The starting design is a 67-residue minibinder modelled against a LuxR family transcriptional regulator from Sphingomonas.

Target sequence: MRIVEQGTIDLLIIDVCMSEGGGLHVLRTMRAGGNRLPVIFLTVGLKPVETMEAVNLGVNGIVLKHSDPENLLTCIEAVTRGDTWIDPTILESALRRSLTAHTVPVLPKYNLTRRQEEIVRLVGEGLRNREIGQRCGLTEGTIKLHLHRIYSTLGIQSRAQLIMMLAAESL

Starting binder: MRDFELSPRRRGGMYVLFAGLSFPDFSPRRERRFLRRLRRVVRRAARRRFGRSAHARIAFADAAAAR

Modelled complex:
Amino acid sequence: MRIVEQGTIDLLIIDVCMSEGGGLHVLRTMRAGGNRLPVIFLTVGLKPVETMEAVNLGVNGIVLKHSDPENLLTCIEAVTRGDTWIDPTILESALRRSLTAHTVPVLPKYNLTRRQEEIVRLVGEGLRNREIGQRCGLTEGTIKLHLHRIYSTLGIQSRAQLIMMLAAESL
Amino acid sequence: MRDFELSPRRRGGMYVLFAGLSFPDFSPRRERRFLRRLRRVVRRAARRRFGRSAHARIAFADAAAAR
């Protein structure tokens, strides 16, 4: 059995722990062929380096099998709305491995303001909007507006894409 | 593999495919309950995208079929 018709599927959910190369191989192959179908990984675990590859390939969701079953439902809801949803523990681990010291300039080739760089750095440290607001002396809602403008400036649409960009720049 | 009725995308519907999925940690009862909730979520997404009468389809396939 295989996927036989292009454009007949609106969402693909892959169990990464499959024996034949796993979900990462499927995602790699799809993206290499230009297929942008939304993909969610459902997995028992993912190493930081594998998470970074998945994000760089444009995965739309990552859900842990052993977590609350509600997480998969939440992820599907988000991804079908065009958002990205990645299990916070997986995302935090991958990002922590990608960033070194916060004294390193973030995204230096982009023309971000100092306030924008500060917010981006705090996102890279794994802080949520409320926590970023506490650090910056701003409300959570104000941080959300700043992030929206930051995403526009960077040509991206989501927090996960921002994290992907930060990971790529840290090489 | 339950690869049915994929013609015309069932105009006004959403098709979700699970490839290589297993639920080794679920009892049969827990799995049935989860699948009912999953169906509800996918229907809600389909209605949001394609309107009130939209249908939702969920299929399961081997990992090889996803290639």

The binder's strand, from M14 to A19, lies alongside a target strand and forms backbone hydrogen bonds with the target's D10, L11, I13 and D15. Its helix rests on a target helix: binder F34, L38 and V41 cover a nonpolar patch around target L73, while binder R37, R44 and R48 form salt bridges with target E70 and E77. The binder's tail reaches target M1, M18 and E20.

All structures and binding effects described here are computed, and none is measured. Each trial changes the best design so far, called the reference, which is initially the starting design. Changes always refer to binder residues.

## Trial 1: two loop positions

The changes are F26->S + A64->Q. F26 rests against target P69, while A64 has no lasting contact. According to the prediction, the variant binds about as well as the reference, which is retained. Neither new residue holds a target contact, so the ring's contact with P69 appears dispensable.

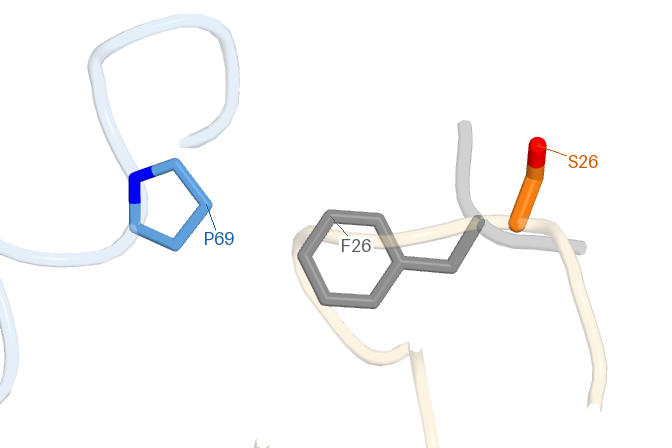
F26->S near target P69, with the old side chain in gray, the new one in orange and target residues in blue. Throughout, dashed lines are the polar contacts of just the one model drawn; the text counts only contacts that most of the models share.

## Trial 2: strand end and tail

In A19->V + A65->L, the first alanine bonds through its backbone to target I13 and D15, and the second touches target M1. The variant is predicted to preserve affinity and is set aside. V19 keeps the backbone bonds, which need no particular side chain, and L65 loses touch with M1.

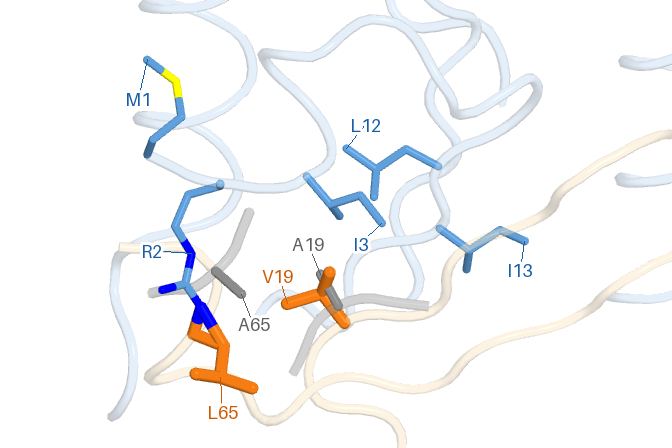
A19->V + A65->L with target M1, R2, I3, L12 and I13.

## Trial 3: the start of the strand

G13->T replaces a glycine that only grazes target D10. Binding is expected to increase, and the variant becomes the reference. T13 also only grazes D10, but binder L6 now meets target I3, and binder R9 hydrogen-bonds to the backbone of target T8. Threonine favors extended backbone conformations, so it may steady the strand and position the preceding loop.

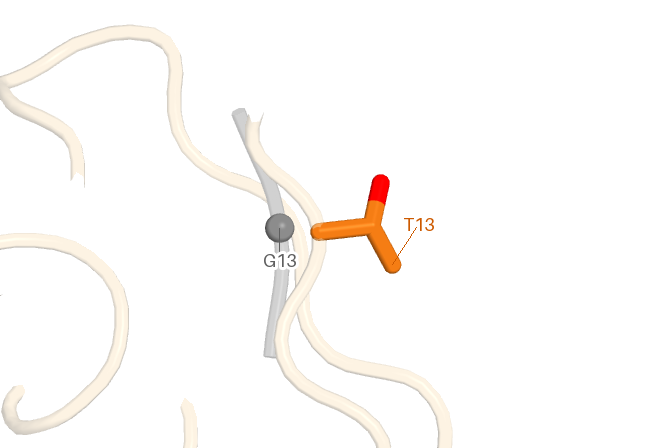
G13->T, with no target residue near enough to draw.

## Trial 4: mid-strand and terminus

This trial makes L17->I + R67->E. L17 lies against target I9 and L12 and pairs with the target strand; R67 here touches target H25. The result is modelled as about as tight a binder as the reference, which stands. I17 reproduces the leucine's contacts, as suits a similarly sized nonpolar residue, while E67 merely brushes the target loop around E20.

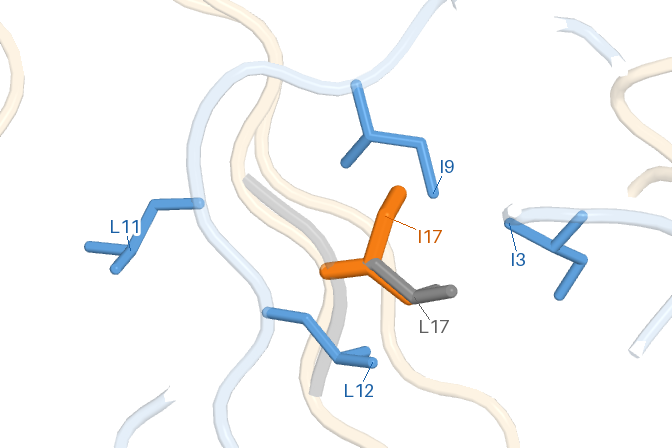
L17->I with target I3, I9, L11 and L12.

## Trial 5: central loop and tail

In F23->L + A64->S, the phenylalanine contacts target L42 and the alanine has no stable partner. Binding rises, per the model, and both changes are carried forward. Neither L23 nor S64 makes a persistent target contact, so the contacts do not explain the gain.

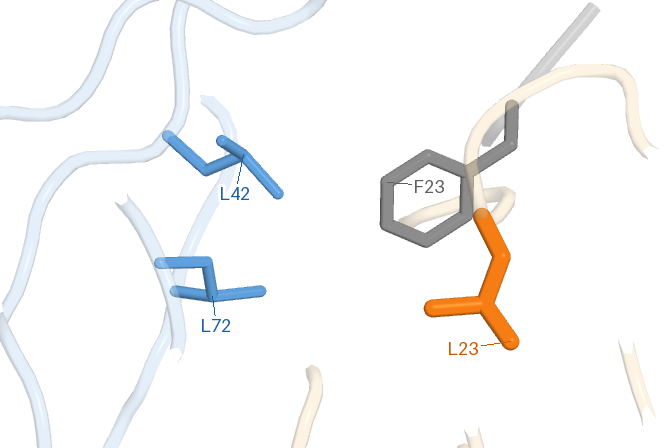
F23->L with target L42 and L72.

## Trial 6: strand and helix

F18->V + R37->E alters a ring lying on target I13 and an arginine that bridges to target E70 and touches L73. Predicted affinity is maintained, and the reference stays. V18 still reaches I13, now joined by binder V16, whereas E37 leaves the target. The R37 salt bridge seems inessential, although new contacts elsewhere may offset its loss.

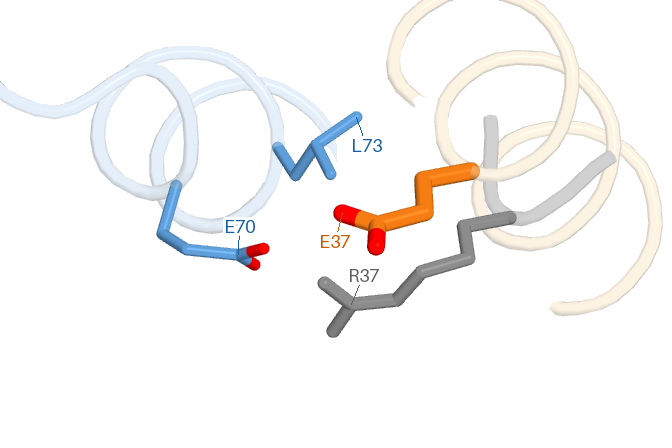
R37->E with target E70 and L73.

## Trial 7: returning to positions 19 and 65

The changes are A19->T + A65->V. A19 bonds to the backbone of target I13, and A65 skims target M1 and I3. The prediction shows no real difference in binding, so neither is kept. T19 adds contact with target I14 and a hydrogen bond to the D15 backbone, but V65 has no partner and binder R67 loses its bond to target M1. These effects may cancel.

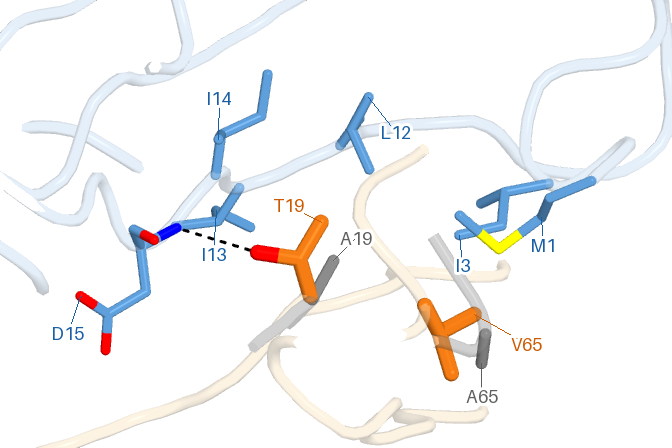
A19->T + A65->V with target M1, I3, I13, I14 and D15.

## Trial 8: along the helix

In V41->I + R48->Y, the valine sits on target L73, I76 and E77. The arginine bridges to target E77, hydrogen-bonds to T80 and lies against the like-charged R81. The variant is classed as affinity-preserving in the model and is not adopted. I41 retains L73 and E77, binder L38 picks up target I76, and Y48 disengages. Relief of repulsion from R81 may balance the lost salt bridge.

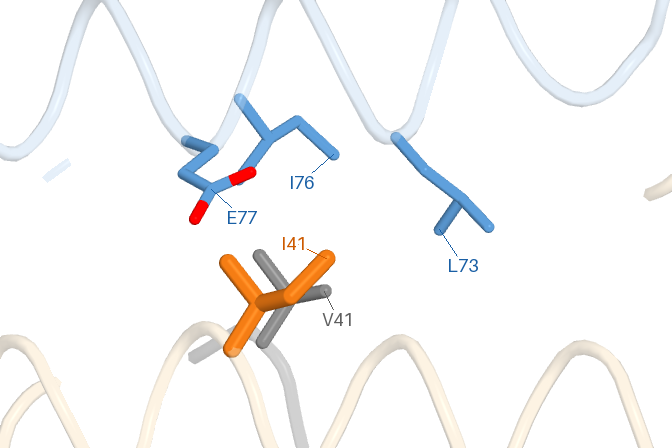
V41->I with target L73, I76 and E77.

## Trial 9: leading loop and helix

R9->Y + V41->A replaces that same valine and an arginine that binds target D10 and the T8 backbone. Binding is expected to decrease, so the reference is kept. Y9 makes no lasting contact, A41 touches only target E77, and binder R48 loses its salt bridge. Losing the charge beside D10 or uncovering target L73 and I76 could each be responsible.

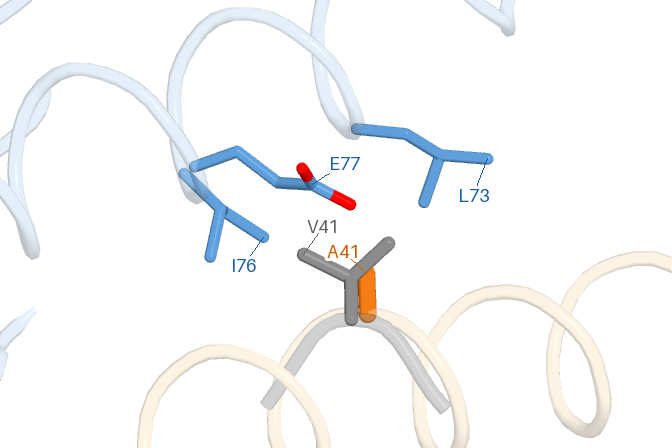
V41->A with target L73, I76 and E77.

## Trial 10: central loop and terminus

Here the changes are L21->M + R67->N. L21 touches target L42, and R67 bonds backbone to backbone with target M1. The predicted binder is about as tight as the reference and does not replace it. N67 keeps the backbone bond, and the flexible M21 extends its reach to target I13 and D15, without evident benefit.

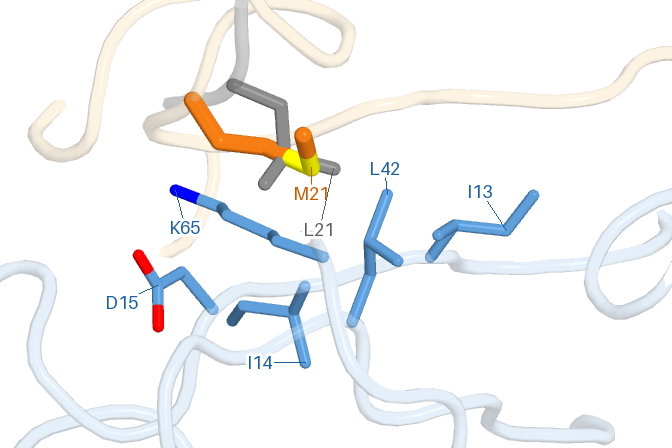
L21->M with target I13, I14, D15, L42 and K65.

## Trial 11: leading loop and helix face

In E5->D + F34->Y, the glutamate has no steady partner, while the phenylalanine covers target P69 and L73. Modelled binding rises, and this variant becomes the reference.

The binder shifts on the target. D5 remains free, and Y34 only grazes target L42 and K65. Binder F26 leaves target P69 and binder R37 gives up target E70. In exchange, binder V16 gains target I13, binder F18 gains target L42, and the backbone of binder S22 bonds to target K65. The gain plausibly comes from this closer seating of the strand and following loop, though neither change is tested alone.

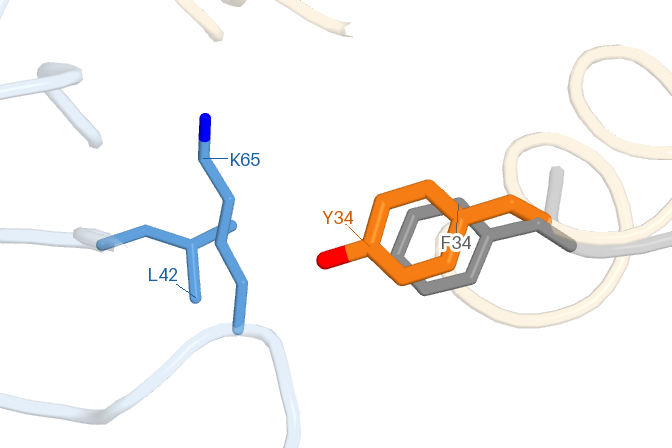
F34->Y with target L42 and K65, the old binder superimposed on the new pose.

## Trial 12: two leucines

L17->I + L38->M changes a strand leucine lying on target I3, I9 and L12, and a helix leucine that just reaches target L42 and L72. Computed affinity is maintained, leaving the reference in place. I17 again keeps the same partners, and M38 settles against L72. Both sites appear to accept comparable nonpolar side chains.

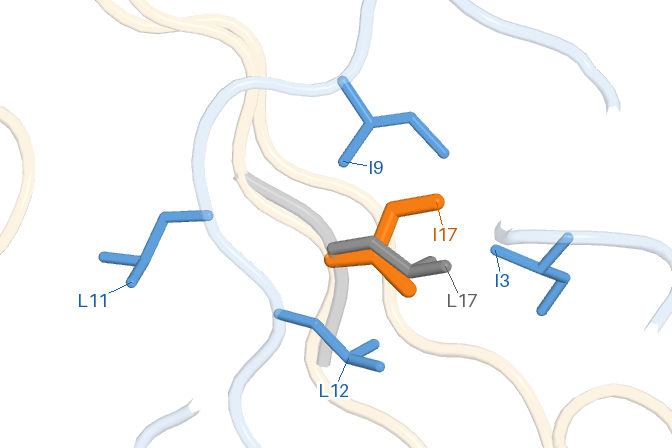
L17->I with target I3, I9, L11 and L12.

## Trial 13: the middle of the helix

The changes are V41->M + R44->A. In the present pose, V41 contacts target L72 and L73, while R44 bridges to target E70 and lies along L73. According to the prediction, the variant binds far worse, and it is discarded. M41 extends to target P69, A44 hardly reaches L73, and binder F18, R48 and R49 each lose packing contacts. The longer methionine may disturb the helix's fit, the alanine may leave L73 exposed, or both.

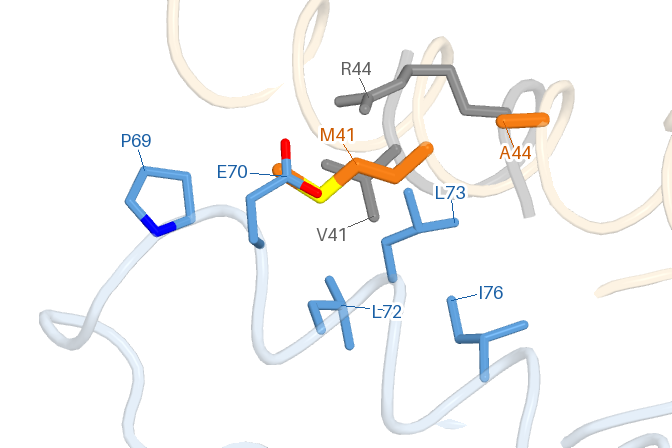
V41->M + R44->A with target P69, E70, L72, L73 and I76.

## Trial 14: beside the target loop

In S22->Q + A66->L, the serine's backbone bonds to target D15 and K65, and the alanine lightly touches target L12 and V26. The variant is predicted to enhance affinity and becomes the reference. Q22 keeps those bonds and also lies against target D15 and M18, while L66 nestles among target L12, M18 and V26. The larger side chains probably bury more nonpolar surface around M18, though their shares cannot be separated.

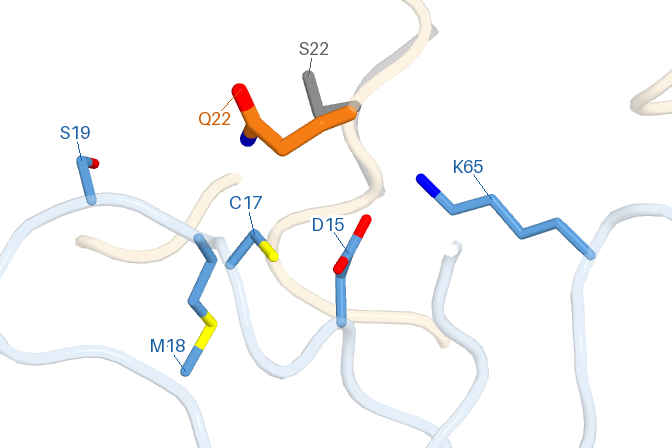
S22->Q with target D15, C17, M18, S19 and K65.

## Trial 15: two helix arginines

R37->L + R44->Q replaces R37, now resting on target P69, and R44, which engages target E70 and L73. Binding is expected to stay level, and the reference holds. L37 still covers P69, and Q44 still covers L73 without the salt bridge. Taken with trial 13, this suggests that any cost of alanine at position 44 reflects lost length more than lost charge.

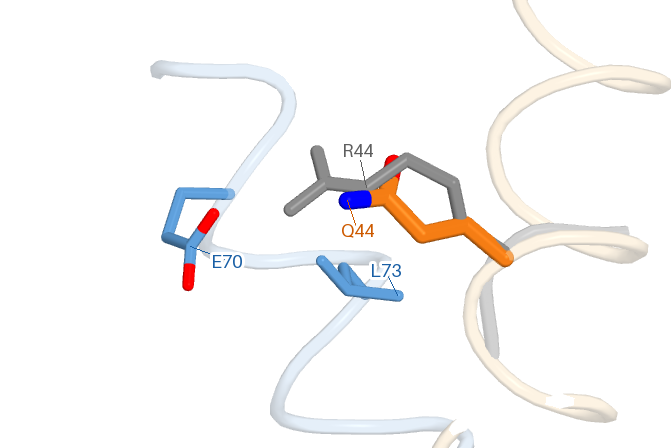
R44->Q with target E70 and L73.

## Trial 16: loop glycine and tail

In G20->A + S64->L, the glycine just touches target D15 and M18, and the serine grazes target E20. The result is predicted to be a much looser binder and is dropped. A20 grazes only D15, and L64 finds no partner. The pose moves, separating binder V16 from target I13, binder F18 from target L42 and binder Q22's side chain from target D15. The loop may need glycine's small size or backbone freedom, though L64 could contribute.

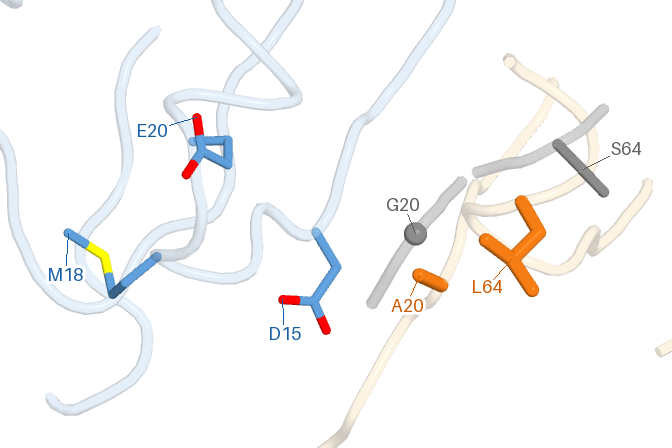
G20->A + S64->L with target D15, M18 and E20.

## Trial 17: adjacent strand positions

F18->L + A19->I changes the ring spanning target I13 and L42, and the alanine whose backbone bonds to target I13 and D15. Binding drops sharply, per the model, so the reference remains. L18 reaches only I13. I19 contacts target M1, L12, I14 and M18, but the binder shifts and its Q22 loses packing on target D15 and M18 and the bond to K65.

Valine at 18, and valine or threonine at 19, were tolerated before the shift in trial 11. The present pose may depend more on the ring, or isoleucine may be too bulky at 19.

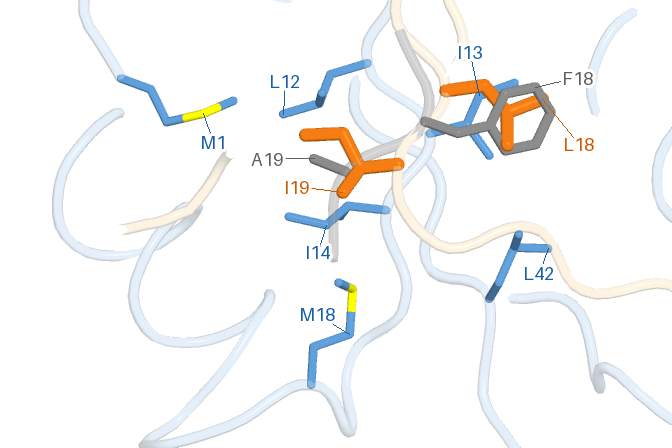
F18->L + A19->I with target M1, L12, I13, I14, M18 and L42.

## Trial 18: positions away from the target

R11->P + L23->F changes loop residues with no lasting target contact. Predicted affinity is maintained, and the changes are not kept. Neither replacement engages the target. Binder F18 loses target L42 at no evident cost, so that contact alone is unlikely to explain the large declines. Restoring F23 also leaves doubt over what leucine contributed in trial 5.

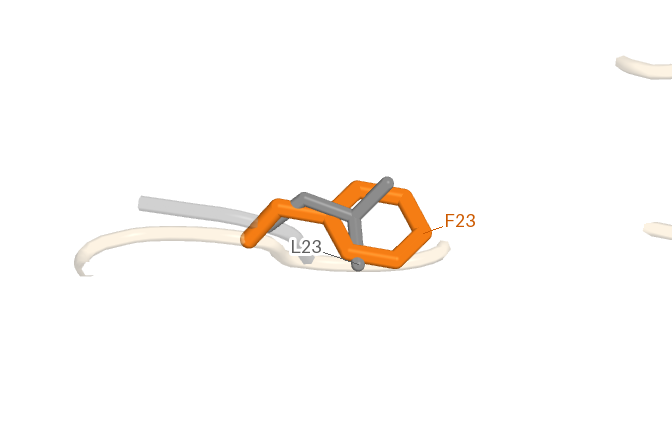
L23->F, with no target residue near enough to draw.

## Trial 19: the loop after the strand

In G20->L + L21->R, the glycine skims target D15 and M18, and the leucine skims target D15, L42 and K65. The variant is predicted to bind far worse and is rejected. L20 makes only glancing contacts and R21 none that persist. The pose shifts, and binder Q22 loses its bond to target D15 and its contact with M18. As in trial 16, a side chain at position 20 may displace the loop, although a charge introduced near target L42 and K65 could also matter.

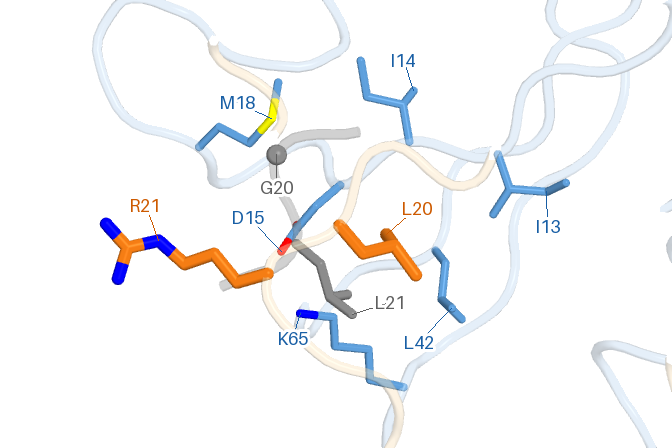
G20->L + L21->R with target I13, I14, D15, M18, L42 and K65.

## The resulting design

The best design comes from trial 14 and carries E5->D + G13->T + S22->Q + F23->L + F34->Y + A64->S + A66->L. It is predicted to bind far better than the starting design, with a confidently modelled interface.

Final binder: MRDFDLSPRRRGTMYVLFAGLQLPDFSPRRERRYLRRLRRVVRRAARRRFGRSAHARIAFADASALR

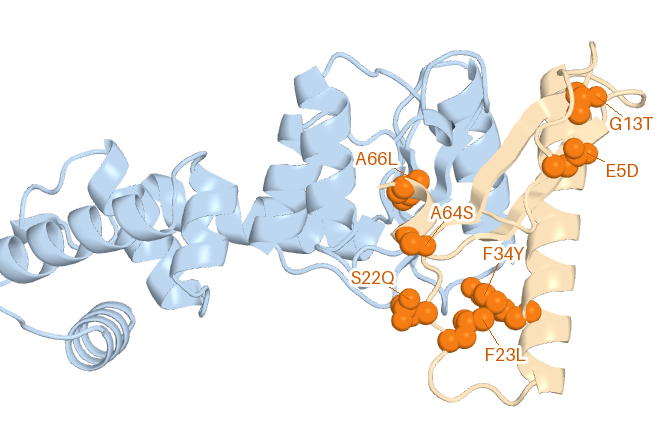
The final complex, with the target in pale blue, the binder in pale orange and side chains that differ from the start as orange spheres.

## What the target wants

The predictions favor a binder strand, Y15 to A19, paired with the target backbone from D10 to D15. It presents nonpolar side chains: V16 and F18 toward target I13, and leucine or isoleucine at 17 toward target I3, I9 and L12. Threonine at binder position 13 is the only gain traced to a single change, and it accompanies binder R9 reaching target T8. Beyond the strand, the favored arrangement is a small residue at 19, glycine at 20, and Q22 with L66 against target M18.

On the helix, the predictions favor a compact branched residue at binder position 41 over target L72 and L73, and a side chain at 44 long enough to cover L73. Y34 accompanies the preferred pose despite little direct contact. The salt bridges to target E70 and E77 appear individually expendable.

The changes to avoid are side chains at binder position 20, F18->L with A19->I, V41->M with R44->A, and R9->Y with V41->A. Each predicted loss comes from a pair of changes, so the warnings about individual positions remain inferences.